# Side-chain changes in a minibinder against a Flavobacterium phasin domain-containing protein

The target is a phasin domain-containing protein from Flavobacterium, possibly a single domain of it. Its site is an extended helical surface, largely hydrophobic, with a cluster of acidic residues.

Target sequence: MEMFSKKERKQLQEISKKNTQLFKEAVKEIEEVYADLNNAYSAIDTVTEEFIKFTEEIKPKVEEADIVKMQAFAKKLAKVDKVARDAVRDVRDVLRSTKKRLKEIQREVN

Starting binder, 64 residues with two helices: SFVEIFKKVKSILLGVVAPLVAIIDDDDDDDDDDDIKELIKRFVSLVSRLDRFIEKLEEEEEEQ

The predicted pose of the binder on its target:
Amino acid sequence: MEMFSKKERKQLQEISKKNTQLFKEAVKEIEEVYADLNNAYSAIDTVTEEFIKFTEEIKPKVEEADIVKMQAFAKKLAKVDKVARDAVRDVRDVLRSTKKRLKEIQREVN
Amino acid sequence: SFVEIFKKVKSILLGVVAPLVAIIDDDDDDDDDDDIKELIKRFVSLVSRLDRFIEKLEEEEEEQ
Repeated sequence: MEMFSKKERKQLQEISKKNTQLFKEAVKEIEEVYADLNNAYSAIDTVTEEFIKFTEEIKPKVEEADIVKMQAFAKKLAKVDKVARDAVRDVRDVLRSTKKRLKEIQREVN
Repeated sequence: SFVEIFKKVKSILLGVVAPLVAIIDDDDDDDDDDDIKELIKRFVSLVSRLDRFIEKLEEEEEEQ
């Protein structure tokens, strides 16, 4: 259906192409950030697990006051681990939503 | 807008950085902090990537 002149259709096609490319670049950037976030989370999870194991290994070898301090630190690491895990989920949801929006925009332009 | 989407991702990442920095500030043992400092550097690097891309998007929006 030609609702526009030939010149207007060409201009609309060029604008759509630029917008689609920008959306693709944005999705790619978020995907790369998500991949790096996942890797960083894995490192956080490893550090947290290793510290908890270390705390249990030395528990019988240290004074009660020292083990209380170590357990308090382990709780802080566990909180960081949870915050990082929630961040992974939240960025994944943003990425999924952004990809869905890109598909909708590509369909509307065509 | 994509600027707002990237700012949201940046806010999420900074939410992880804040408690990591708090751990270092409470811990006097600098040798044990190397893994946490490296994690902070990784998240700060991600935030920097987002900031550069936000600037790019804001410039292109102003041109239109």

All structures and outcomes here are computed predictions, and real binding may differ. Each design is built from and compared with the reference, the best binder up to that point.

## R49->V and E60->Y

Combining R49->V with E60->Y gives a predicted loss, so the starting binder remains the reference. There, binder R49 forms salt bridges with target E29, E32 and D36, and binder E60 rests against target L22. The variant cannot be placed reliably, leaving its contacts unknown, though lost charge pairing is a plausible cause.

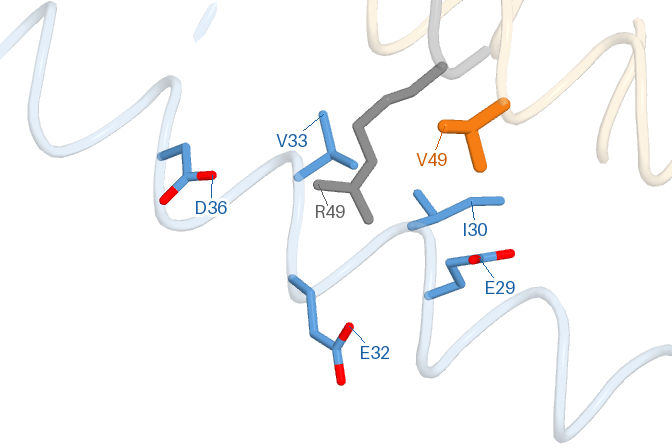
R49->V beside target E29, I30, E32, V33 and D36, with the old side chain gray, the new one orange and target residues blue. Each close-up shows one of several predicted models, with close polar atoms joined by dashes; some don't hold up in repeat predictions, and the text doesn't count them.

## F2->L and V9->I

F2->L and V9->I bring a large predicted gain, and both are carried forward. Binder L2 keeps target F23 and A26 while exchanging T98 for L22. Binder V9 only grazes the target, whereas I9 sits against target I30 and V94. Its extra carbon may fill a hydrophobic gap, although either change could account for the gain.

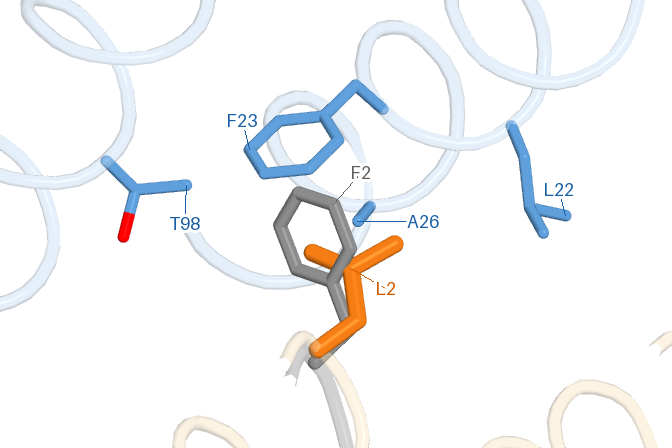
F2->L with target L22, F23, A26 and T98.

## V16->I and K56->S

With V16->I and K56->S, the predicted loss is large and the reference stands. Binder residue 16 moves from target V83 and A84 to A84 and A87, while serine at 56 gives up the salt bridge to target E25. Altered packing, the missing charge or both may be responsible.

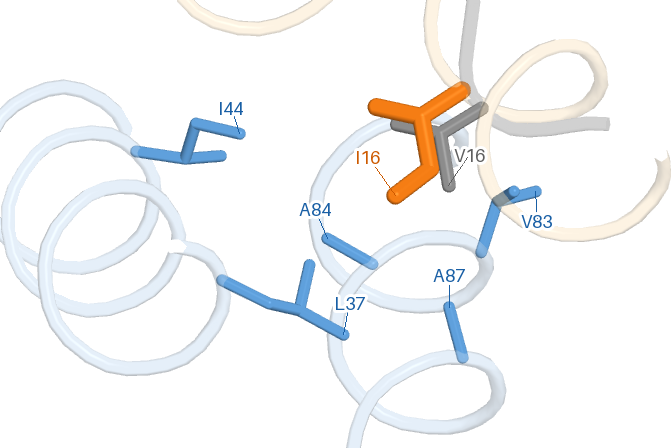
V16->I with target L37, I44, V83, A84 and A87.

## K8->R, I12->S and R49->P

The design carrying K8->R, I12->S and R49->P shows a predicted loss and is dropped. Binder R8 adds a salt bridge to target D90. Binder S12 hydrogen-bonds to that same aspartate but lacks isoleucine's contact with target V91. Proline at 49 abandons the salt bridges to the acidic cluster and may distort the second helix. The new polar contacts apparently do not compensate.

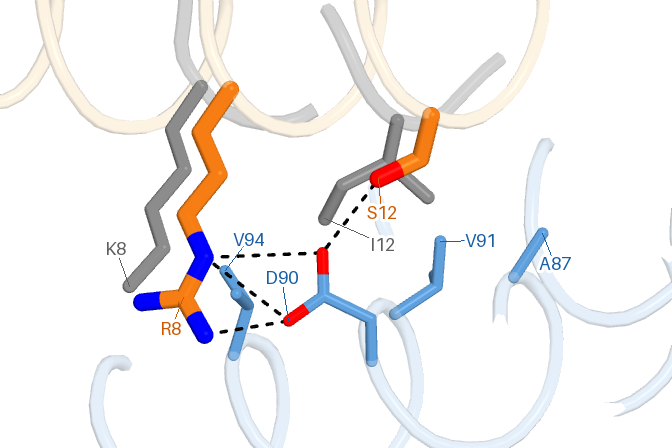
I12->S and K8->R with target A87, D90, V91 and V94.

## D32->L, L39->I and E60->A

Together, D32->L, L39->I and E60->A yield a predicted gain and become part of the reference. Binder D32 has no stable partner, but leucine reaches target F51 and F73, plausibly covering exposed aromatic surface. Binder I39 keeps target I44 and adds A43. Alanine at 60 loses a salt bridge to target K18, which binder E63 takes over.

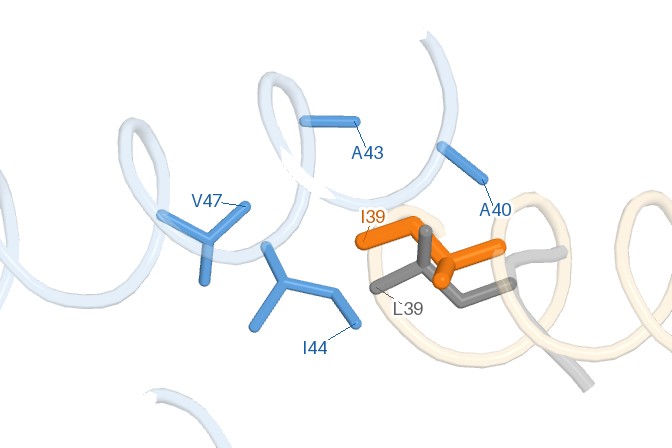
L39->I with target A40, A43, I44 and V47.

## I23->V and L46->I

I23->V and L46->I leave the prediction essentially unchanged and are not kept. Binder V23 holds target F73, K76 and L77 but loses V80, and binder I46 holds target V33 and D36 but loses L37. Both remain aliphatic, which may preserve enough packing.

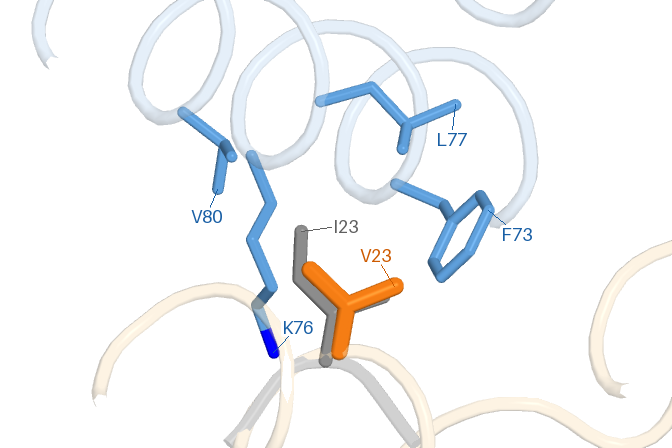
I23->V with target F73, K76, L77 and V80.

## I5->T, A22->S and F43->L

For I5->T, A22->S and F43->L, neither gain nor loss is predicted, and the reference stays. Binder T5 replaces glancing contacts with a hydrogen bond to target R101, while binder residue 22 has no lasting contact in either form. Binder L43 retains target A40 but loses the ring's reach to L37 and I44. These effects may be small or may cancel.

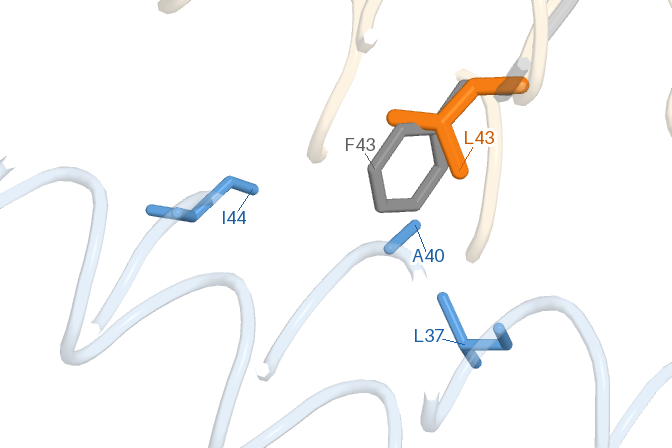
F43->L with target L37, A40 and I44.

## V16->W and L46->R

Pairing V16->W with L46->R produces a predicted loss, and neither is retained. Binder W16 leaves target V83 and spreads over L37, A40, I44 and A84. Binder R46 trades contact with target L37 for salt bridges to E32 and D36. Elsewhere, binder I23, I39 and F43 lose some packing, suggesting that the larger side chains disturb the surrounding fit.

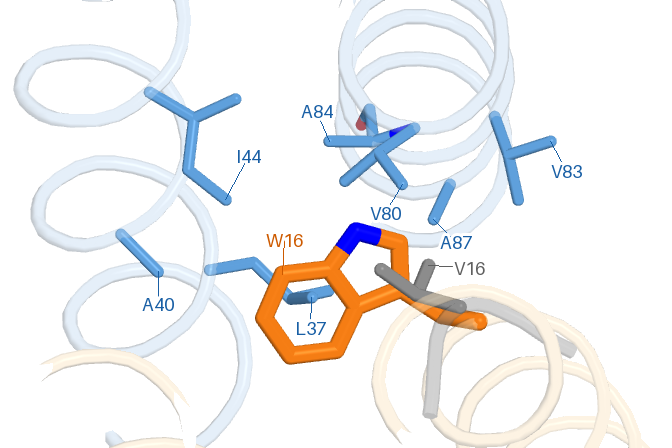
V16->W with target L37, A40, I44, V80, V83, A84 and A87.

## I12->H and I23->W

I12->H and I23->W lead to a large predicted loss and are discarded. Binder H12 keeps target D90 but loses A87 and V91, nonpolar partners that probably suit isoleucine better. Binder W23 meets the same target residues as I23, although nearby binder P19 and D27 lose contacts, so its bulk may also contribute.

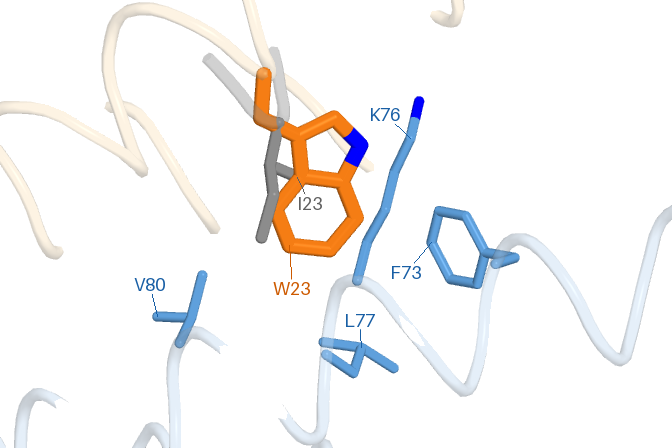
I23->W with target F73, K76, L77 and V80.

## I23->V and D27->G

After I23->V and D27->G, the prediction is about level and the reference is unchanged. Binder V23 stays against target F73 and L77 but leaves K76 and V80. In the binder's loop, glycine only brushes target F73, on which the aspartate rests. Thinner packing here appears tolerable.

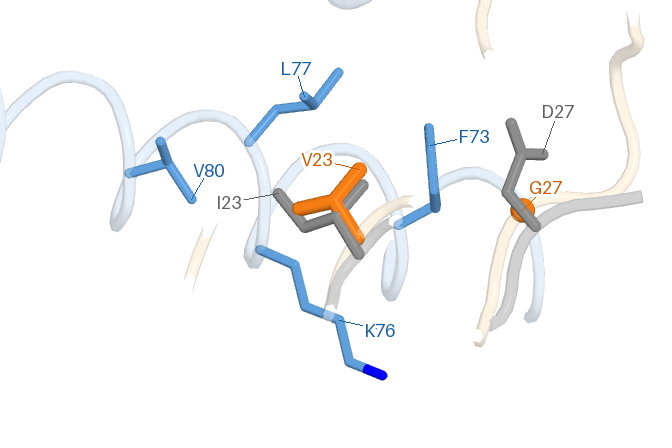
I23->V and D27->G with target F73, K76, L77 and V80.

## S1->D, I9->F and L57->V

Introducing S1->D, I9->F and L57->V causes a large predicted loss, and none is adopted. In the reference, binder S1 skims target R101, binder I9 lies against target I30 and V94, and binder L57 meets target L22. No dependable arrangement emerges for the variant. A ring at 9 may be too bulky, but there are no contacts to confirm this.

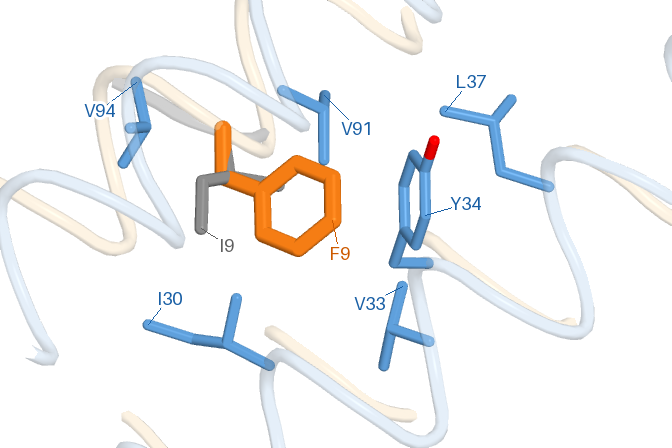
I9->F with target I30, V33, Y34, L37, V91 and V94.

## I5->T, I23->V and D27->G

The combination of I5->T, I23->V and D27->G is predicted to be roughly neutral and is set aside. Binder V23 again loses target K76 and V80, and binder G27 has no steady partner. Binder T5 remains peripheral like the isoleucine, this time without a hydrogen bond to target R101.

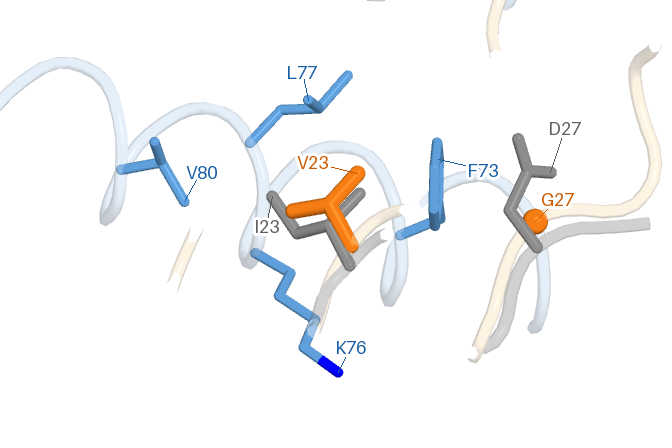
I23->V and D27->G beside target F73, K76, L77 and V80.

## I12->M, P19->L and R42->W

With I12->M, P19->L and R42->W comes a large predicted loss, so the reference holds. Binder L19 adds target V83 and binder W42 adds target N39, but binder M12 loses target A87 and V91. Binder K8 and I9 also lose target V94. Hydrophobicity alone may be insufficient at 12, with isoleucine's branched shape mattering too.

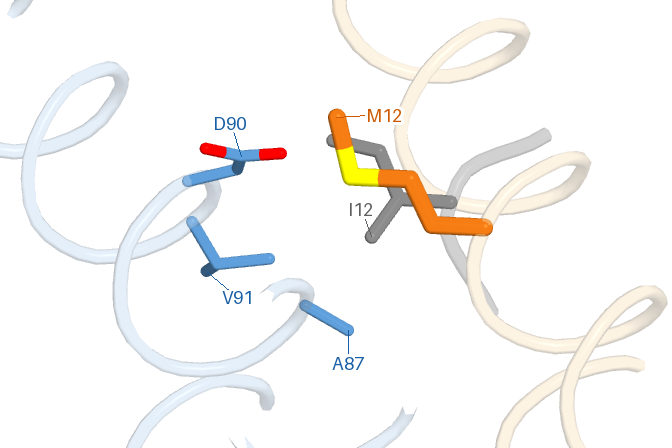
I12->M with target A87, D90 and V91.

## I5->V, D27->F and F53->W

I5->V, D27->F and F53->W give a predicted gain, making this design the reference. Binder F27 extends from target F73 to F51 and M70, a nonpolar patch that should suit a ring better than a carboxylate. Binder W53 covers target E25, A26 and E29 as phenylalanine does, and binder V5 stays marginal. The contacts point to position 27, but no design isolates it.

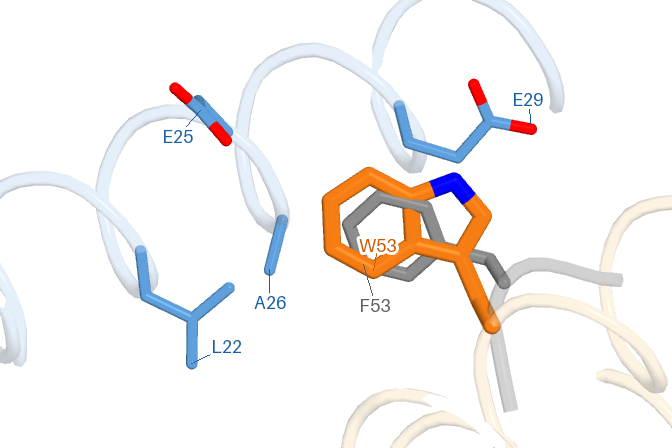
F53->W with target L22, E25, A26 and E29.

## I12->K, I23->D and W53->A

For I12->K, I23->D and W53->A, a loss is predicted, and the changes are dropped. Binder K12 leaves target A87, D90 and V91. Binder D23 gains a salt bridge to target K76 but loses V80, and binder A53 keeps only target E29. The binder shifts on the target, perhaps because several hydrophobic anchors disappear together.

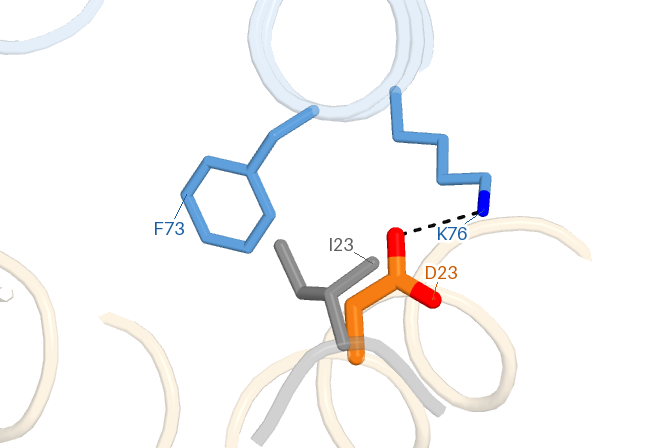
I23->D with target F73 and K76, the old binder superimposed on the new pose.

## P19->A, R42->I and L46->M

P19->A, R42->I and L46->M make little predicted difference and are not carried forward. Binder A19 engages target V80 and V83 more fully than proline, whereas binder I42 largely withdraws from target A40. Binder M46 keeps target D36 and exchanges V33 for L37. Packing seems mostly to be redistributed.

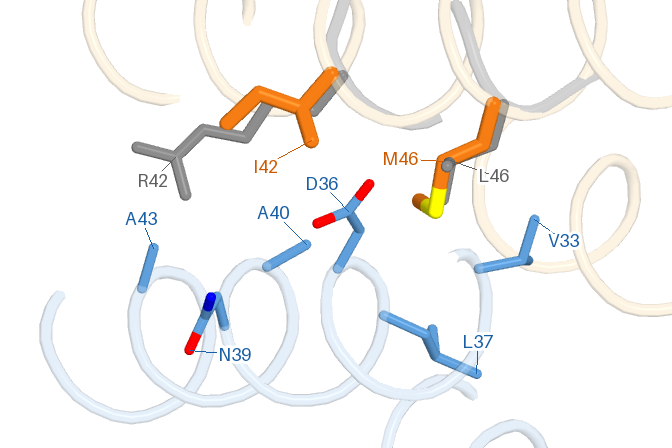
L46->M and R42->I with target V33, D36, L37, N39, A40 and A43.

## F2->L, I5->V, V9->I, D27->F, D32->L, L39->I, F53->W and E60->A

The best design overall carries these changes and shows a large predicted gain over the start, with a confidently modelled interface.

Final binder: SLVEVFKKIKSILLGVVAPLVAIIDDFDDDDLDDDIKEIIKRFVSLVSRLDRWIEKLEEAEEEQ

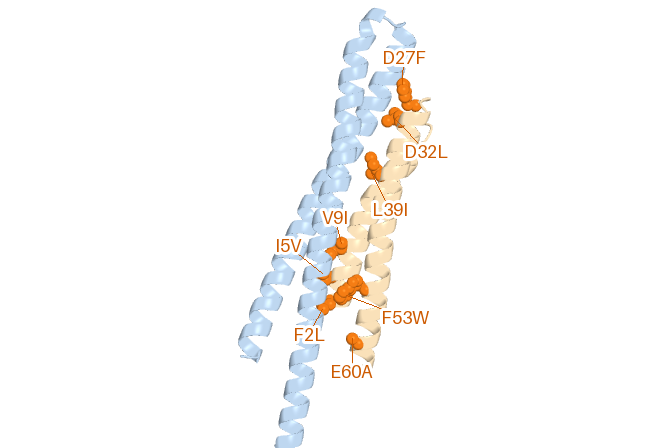
The final complex, with the target pale blue, the binder pale orange and side chains that differ from the start as orange spheres.

The predictions favor an aliphatic stripe along the binder's first helix: L2 against target F23 and A26, isoleucines 9 and 12 around target V91, a compact valine at 16, and isoleucine or valine at 23. They also favor hydrophobic binder residues at 27 and 32 over target F51 and F73. On the second helix, they favor isoleucine at 39, an aromatic ring at 53, and positive charges at 49 and 56 facing target E25, E29, E32 and D36. Binder F6, L13 and L20 also line the interface but are untested.

Conservative changes at binder positions 5, 23, 43 and 46 appear tolerated. The predictions argue against replacing binder I12 or R49, enlarging V16, or placing an aromatic ring at 9 or 23, although each warning is inferred from designs with several changes.